# A three-helix minibinder against a Flavobacteriales DUF4251 protein

## The starting design

The starting design is a 91-residue, three-helix minibinder set against a DUF4251 domain-containing protein from Flavobacteriales.

Target sequence: MFLTSCFSTRSVIDDNFLVDDSSYSIEGNYSITFYFPQPYGEMYADLEIYFEDNDIKSKVYWFDGEEYILIKINKTELIDNTVFIDLVDQEVGNVEMEVYFVDANSISGFYAGQFRLKGERIK

Starting binder: NLEEEEVRKIMRELLERFERLVENFLEEEEEDEEELEADIKEMARTIAASFKRRVEKVVENEKVREEFVKEFKKEQREIVKEVLEKYREKQ

Predicted starting complex, target first:
């Protein structure tokens, strides 16, 4: 067992580990995959993030199996590294989608605070 | 007071969520320590953002909110420390 592992534990957890020092643009279009339990499984959406007069906005197009359908968005909000999207799911009503940027081209997050999502920039 | 009690409830709920999520990373034994730390940092930032959003709905005073956020992040650091210790024990 290597003693060096004791080193890294202390240095990883400092006061700055939650500071987001990334500087890439978050505007763009992303292809999203949701990982739901059966019987739903993998489901898909396209996400657009843009700014309008310095206000962050989003559009979500849910794939229903045949076509992409625009979903009603009640609010989009950026807090630190995370975009929160309040949307209206056809089955459950008001839902929060959380999206955080792994790097300039990749996102990860949660749907309804519970179900994982991942995505890639489409360009 | 009632605001503090509500914030403490939010804090407990989100710290429990954070702990469950980062402990699941340990079950993915395919990650090396650097990958694990990166995943934990991303999750910590996201859960802290969720805390900030929920506390804004309860506490109007910005300085009071900042103190709760500092406490929340302190508790997150303790959880990360425990998870990393468990990782080392599995190696």
């Amino acid at each position: 067992m290597f003693l060096t592992s004791c080193f890294s534990t202390r240095s990883v957890i400092d006061d700055n580990f939650l500071v987001d020092d990334s500087s890439y643009s978050i505007e763009g279009n992303y292809s999203i995959t949701f990982y739901f339990p059966q019987p739903y499984g993998e489901m898909y959406a396209d996400l657009e993030i843009y700014f309008e007069d310095n206000d962050i906005k989003s559009k979500v197009y849910w794939f229903d199996g045949e076509e992409y359908i625009l979903i009603k968005i009640n609010k989009t909000e950026l807090i630190d590294n995370t975009v929160f999207i309040d949307l209206v799911d056809q089955e459950v009503g008001n839902v929060e989608m959380e999206v955080y940027f792994v790097d300039a081209n990749s996102i990860s997050g949660f749907y309804a605070g519970q179900f994982r999502l991942k995505g890639e920039r489409i360009k | 007071n009632l605001e503090e009690e509500e914030v403490r409830k939010i804090m407990r709920e989100l710290l429990e969520r954070f702990e469950r999520l980062v402990e699941n990373f340990l079950e993915e034994e395919e990650e090396d320590e650097e990958e694990l730390e990166a995943d934990i940092k991303e999750m910590a930032r996201t859960i802290a953002a969720s805390f900030k959003r929920r506390v804004e709905k309860v506490v109007e005073n910005e300085k009071v909110r900042e103190e709760f956020v500092k406490e929340f992040k302190k508790e997150q650091r303790e959880i990360v420390k425990e998870v990393l210790e468990k990782y080392r024990e599995k190696q």

Binder helix 2 lies across the target's strands, touching Ile79, Phe84, Tyr100 and Phe110. Helix 1 flanks it near the target's Glu98 and Phe110, while helix 3 meets the target's N-terminal region around Ile13, Phe17 and Leu18. All structures and outcomes here come from computational predictions assessed at the interface, and none is measured.

## Helix 2 and its flanking helices

In this model, the first trial, R45H+T46W+R53W, appears to leave the binder far worse at binding the target. In binder helix 2, Arg45 originally hydrogen-bonds to the backbone of target Val19, Thr46 rests on target Tyr100, and Arg53 forms salt bridges with target Glu77, Asp86 and Glu96. The variant has no reliable pose. Lost charge and added bulk are both plausible causes, but the edits cannot be separated.

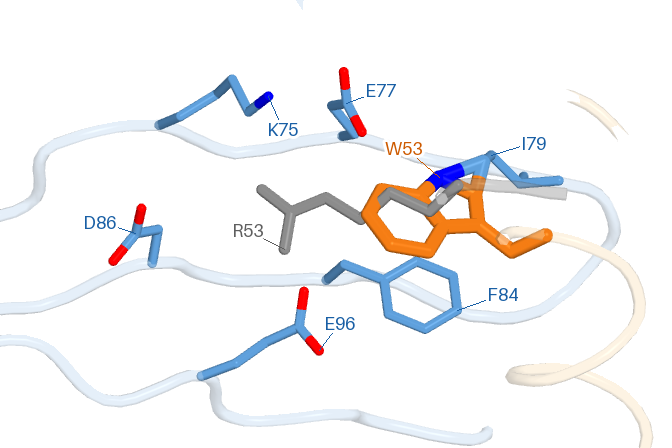
R53W near target Glu77, Asp86 and Glu96, with the old side chain gray, the new one orange and target residues blue. In every panel, a dashed line is a polar contact in that particular model; only those that persist from model to model count as bonds in the text.

Per the model, binding after A49G moves sharply downward relative to the running best, still the starting design. Binder Ala49 sets its methyl group against target Ile79 and Phe84, and with glycine the complex becomes uncertain. Glycine probably both empties that spot and loosens helix 2.

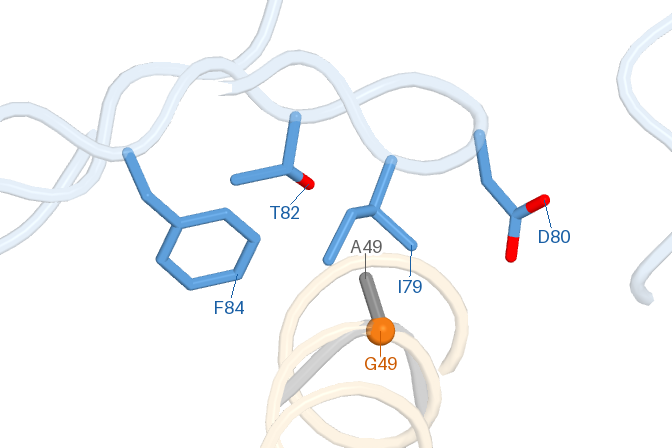
A49G, overlaid on the earlier pose, with target Ile79, Thr82 and Phe84.

R17H is predicted to be unfavorable for binding. Arg17, on binder helix 1, forms a salt bridge with target Glu98 and lies against target Gly113. Histidine is shorter and mostly uncharged, so it likely cannot keep that pairing, although the variant's placement is too uncertain to tell.

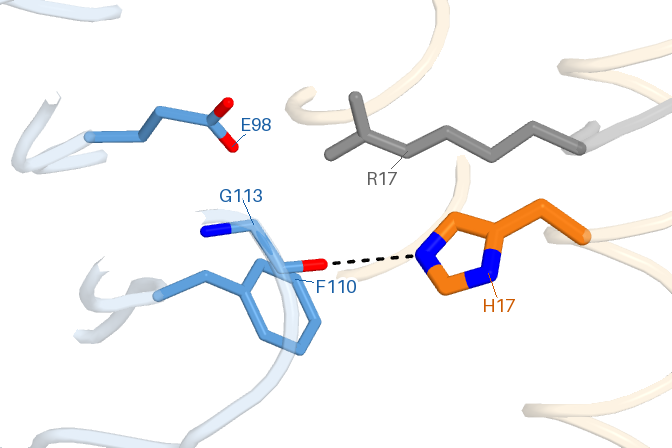
R17H with target Glu98, Phe110 and Gly113.

Due to R17M+E37R+A44R, the predicted interaction is severely undermined. Methionine removes the binder's charge opposite target Glu98. The new arginines replace binder Glu37, which has no consistent target partner, and Ala44, which only grazes target Leu18. No dependable pose emerges, and the result fits a need for Arg17 without isolating it.

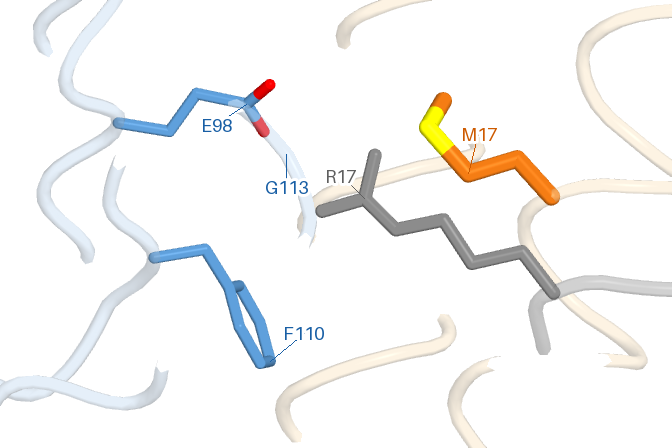
R17M with target Glu98, Phe110 and Gly113.

Assuming the binder acquires R17P+S50G+R88K, the complex is expected to be far less stable. Besides Arg17, the binder gives up Ser50, which touches target Phe84 and hydrogen-bonds to target Glu98; binder Arg88 has no lasting contact to lose. Proline and glycine both tend to destabilize helices, which may be why the model cannot place this variant firmly.

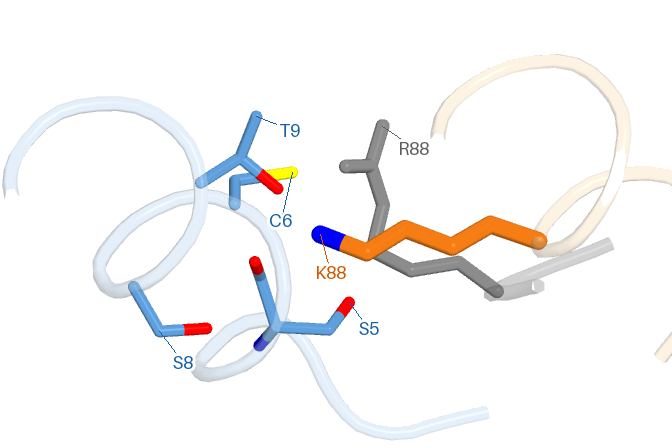
R88K, overlaid on the earlier pose, with target Ser5, Cys6, Ser8 and Thr9.

In this model, V80G appears to weaken binding. Val80, on binder helix 3, covers part of target Phe17. The variant's position is unresolved, but glycine would plausibly uncover that ring and make the helix more flexible.

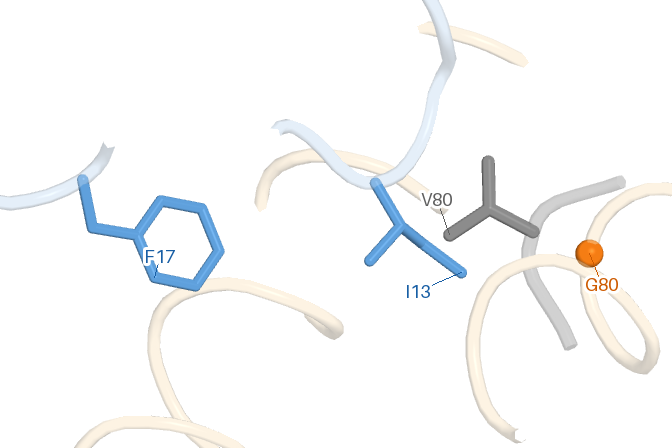
V80G with target Ile13 and Phe17.

Per the model, R53E sends binding steeply downward, and no trustworthy pose remains. The edit puts a negative charge where binder Arg53 pairs with target Glu77, Asp86 and Glu96. Attraction presumably turns into repulsion, which nearby target Lys75 does not offset.

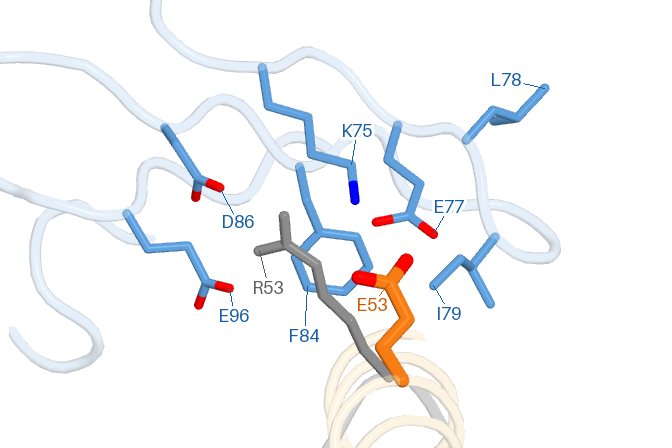
R53E, overlaid on the earlier pose, with target Lys75, Glu77, Asp86 and Glu96.

## The ends and middle of the helix 2 face

E37K is predicted to be favorable for binding and becomes the running best. Where binder Glu37 has no regular partner, lysine lies against target Phe17, probably using its hydrocarbon stem. The pose also shifts: binder Arg17 gains a hydrogen bond to the backbone of target Gly113, while the binder's Arg45, Ser50 and Lys73 lose their links to the target's Val19, Glu98 and Leu18, respectively. The gain may therefore not be purely local.

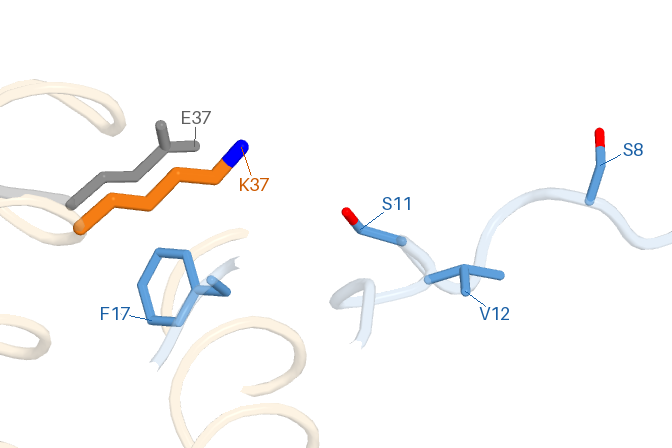
E37K with target Ser8, Ser11, Val12 and Phe17.

Due to K52E, the modelled interaction is badly undermined. Binder Lys52 leans on target Ile79 and forms a salt bridge with target Asp80. Glutamate would face that aspartate with a like charge, a likely reason the variant finds no convincing pose.

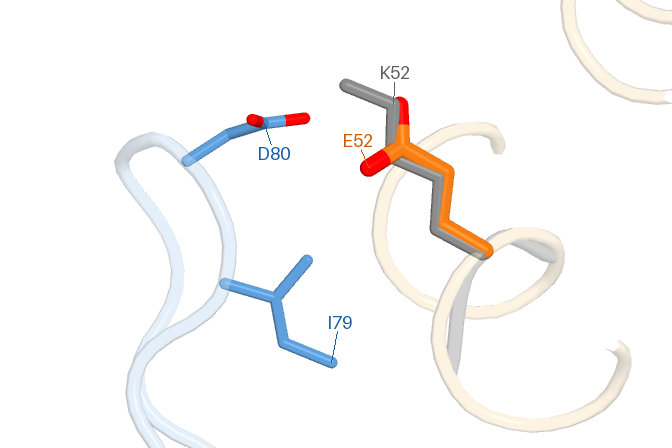
K52E, overlaid on the earlier pose, with target Ile79 and Asp80.

Assuming the binder acquires R53M+R77Q+L84F, the complex is predicted to be much less stable. Binder Met53 still touches target Ile79 and Phe84 but forms none of arginine's salt bridges. Binder Gln77 trades a salt bridge with target Asp15 for hydrogen bonds to the backbone of target Asp14 and Leu18, and binder Phe84 meets target Ile13 as leucine does. The edits are not isolated, but the result suggests that packing cannot replace charge at binder position 53.

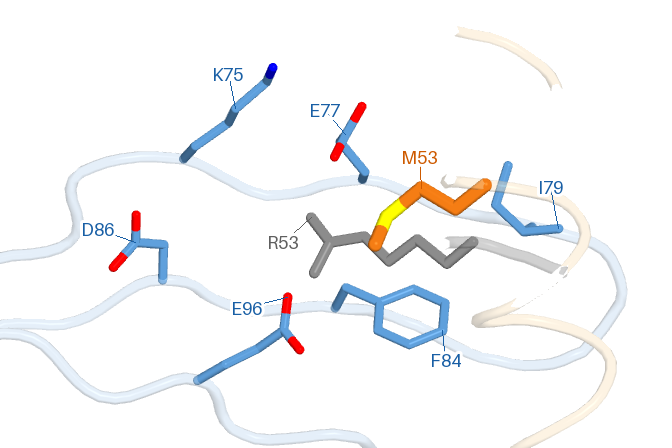
R53M with target Glu77, Ile79, Phe84, Asp86 and Glu96.

In this model, T46I appears to make the binder far better at binding the target, and it joins E37K in the running best. Binder Thr46 sits on target Tyr100 and Phe110; isoleucine keeps both and also reaches target Glu98. Replacing a hydroxyl with more hydrocarbon likely fills this aromatic patch better. Nearby, binder Glu42 gains a hydrogen bond to target Ser108, and binder Arg45 gains hydrogen bonds to target Tyr100 and the Val19 backbone.

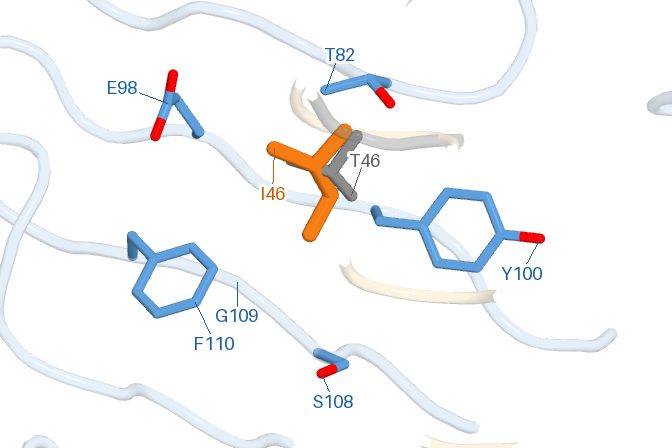
T46I with target Glu98, Tyr100 and Phe110.

Per the model, binding after S50P falls far below the running best. Binder Ser50 rests on target Phe84 in the middle of the interface. Proline lacks the backbone amide hydrogen a helix needs and may distort helix 2, though no firm pose is available to show it.

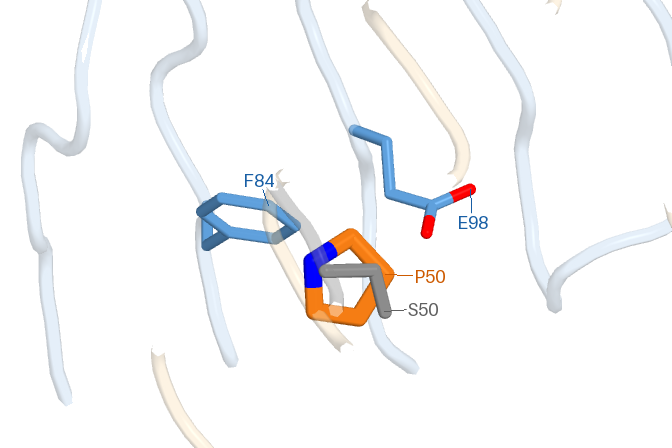
S50P, overlaid on the earlier pose, with target Phe84 and Glu98.

M43I+R45Q+K73W is predicted to favor binding, and all three edits enter the running best. Binder Ile43 keeps methionine's contact with target Phe110. Binder Gln45 stays against target Asp20 and Tyr100 but hydrogen-bonds to the backbone of target Leu18, giving up arginine's bonds to Val19 and Tyr100. Binder Trp73 lies on target Leu18, which lysine only brushes, and binder Lys41 gains contacts with target Leu18, Val19 and Asp20. A closer fit along this stretch may explain the gain, but no single edit can take the credit.

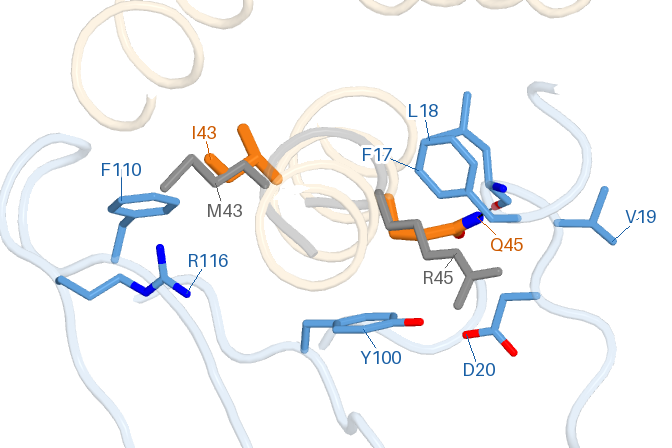
R45Q and M43I with target Leu18, Val19, Asp20, Tyr100 and Phe110.

## The target's strands and the binder's periphery

Due to L21R+S50A+K70Q, the predicted interaction is greatly undermined, leaving the pose in doubt. Arginine brings a charge to where binder Leu21 touches target Phe110, and alanine removes the hydroxyl of binder Ser50 beside target Phe84. Binder Lys70 has no persistent target contact, so the first two edits are the likelier causes.

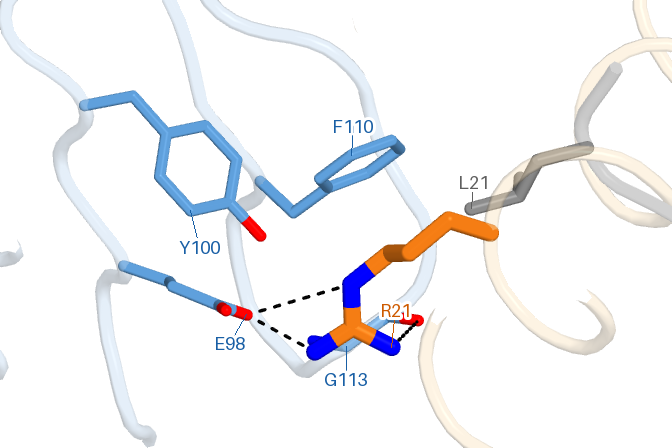
L21R with target Glu98, Tyr100, Phe110 and Gly113.

Assuming the binder acquires S50A alone, the complex is again expected to be far less stable, with no credible pose. This edit could thus account for the previous result by itself. The contacts do not explain the size of the loss: in the running best, binder Ser50 simply rests on target Phe84, its hydrogen bond to target Glu98 having gone with E37K.

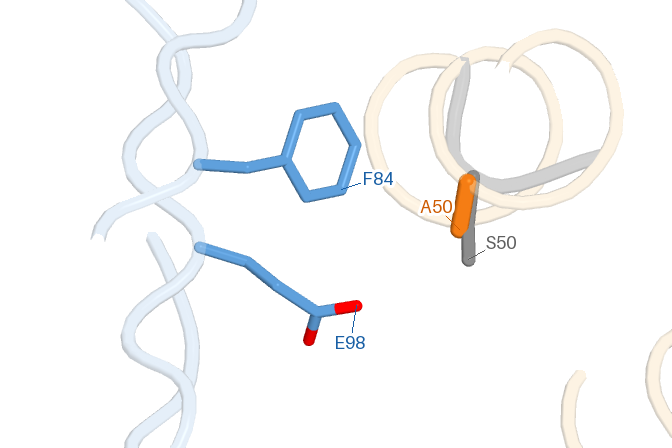
S50A, overlaid on the earlier pose, with target Phe84 and Glu98.

In this model, E42D+E62P+R77L appears to leave binding about the same, and the running best stands. Binder Asp42 still touches target Tyr100 and Ser108, but loses glutamate's contact with Val102, hydrogen bond to Ser108 and salt bridge with Arg116. Binder Leu77 gives up the salt bridge with target Asp15, and binder position 62 stays off the interface. A new salt bridge between binder Asp39 and target Lys118 may partly compensate.

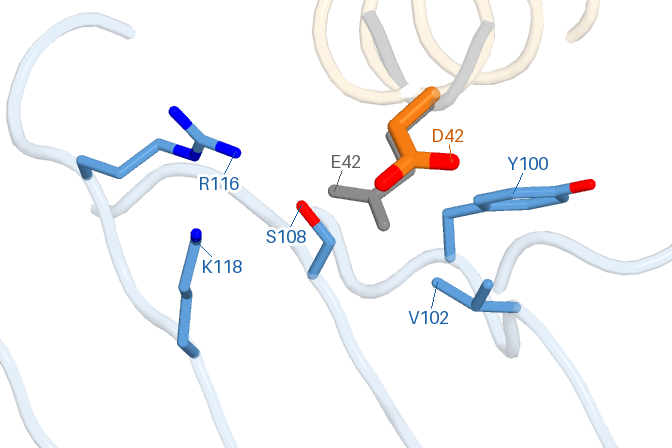
E42D with target Tyr100, Val102, Ser108, Arg116 and Lys118.

Per the model, L21R+E42D+E85S moves binding sharply downward, and the variant cannot be placed with confidence. Binder Leu21 again gives way to a charged residue beside target Phe110, binder Glu42 is shortened, and serine replaces binder Glu85, which touches target Thr9 and Ile13. L21R is a reasonable suspect, but its effect is not separated from that of E85S.

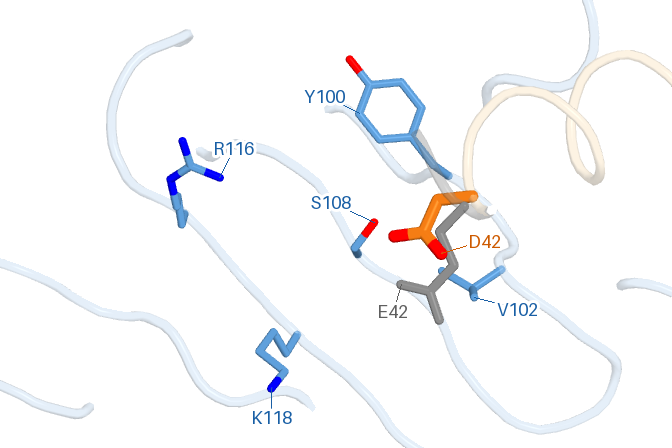
E42D with target Tyr100, Ser108 and Arg116.

E42D alone is predicted to be roughly neutral for binding and is not carried forward. This time binder Asp42 keeps the hydrogen bond to target Ser108 and the salt bridge with target Arg116, while losing touch with target Val102. Elsewhere, binder Asp39 pairs with target Lys118 and binder Arg53 lets go of target Asp86. Either acid seems to suit position 42, which points to the other edits in the previous trial.

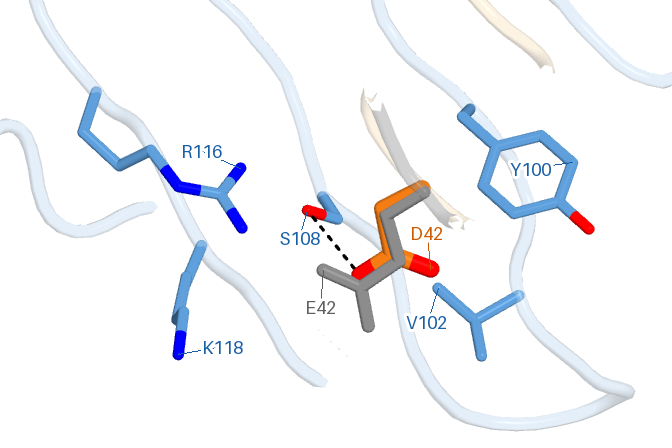
E42D with target Val102, Ser108, Arg116 and Lys118.

With E67A, the modelled interaction is essentially undisturbed, and the running best is kept. Neither glutamate nor alanine at this position in binder helix 3 holds a contact with the target. Binder Asp39 again pairs with target Lys118 and a few contacts elsewhere lapse, with no clear net effect.

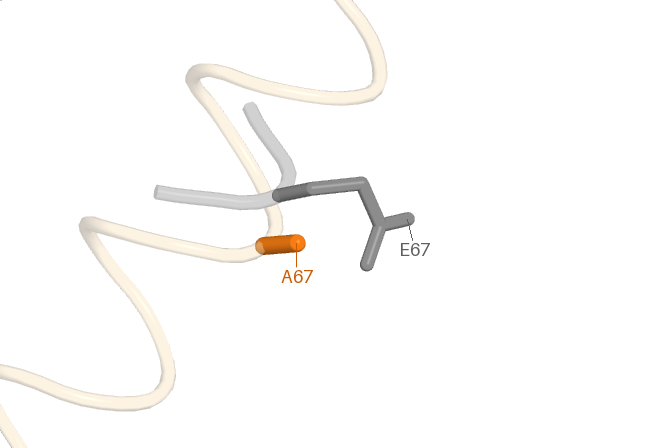
E67A, with no target residue close enough to be drawn.

## The final design

The overall best design carries E37K+M43I+R45Q+T46I+K73W. Its interface is modelled with confidence, and it is predicted to bind far better than the starting design.

Final binder: NLEEEEVRKIMRELLERFERLVENFLEEEEEDEEELKADIKEIAQIIAASFKRRVEKVVENEKVREEFVKEFWKEQREIVKEVLEKYREKQ

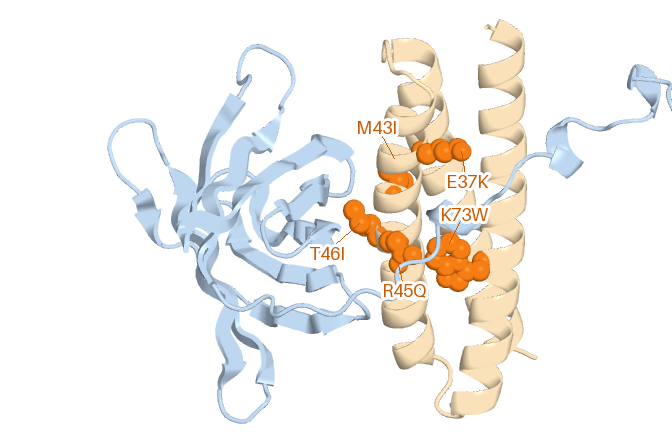
The whole final complex, with the target pale blue, the binder pale orange and side chains that differ from the start as orange spheres.

## What this target wants

The predictions favor a helix with closely fitted side chains over the target's strands. Binder position 46 does best with isoleucine against target Tyr100 and Phe110, the largest gain from a single edit. Binder Ala49 and Ser50 are worth keeping against target Ile79 and Phe84, although the preference for serine is unexplained. Nonpolar residues at binder positions 21 and 43 also cover target Phe110, but neither position is tested alone.

Around this center, the predictions favor positive charges facing the target's acids: binder Arg53 at target Glu77, Asp86 and Glu96, binder Lys52 at target Asp80, and binder Arg17 at target Glu98. Binder position 42, facing target Arg116, accepts glutamate or aspartate. Binder position 67 tolerates alanine, and positions 62 and 77 appear tolerant within one combination.

At the target's Phe17 and Leu18, the predictions favor cover from binder Lys37 and Val80, along with Trp73 and Gln45, whose benefit is seen only together with Ile43. They disfavor acids at binder positions 52 and 53, loss of Arg17, glycine at 49 or 80, and proline or even alanine at 50.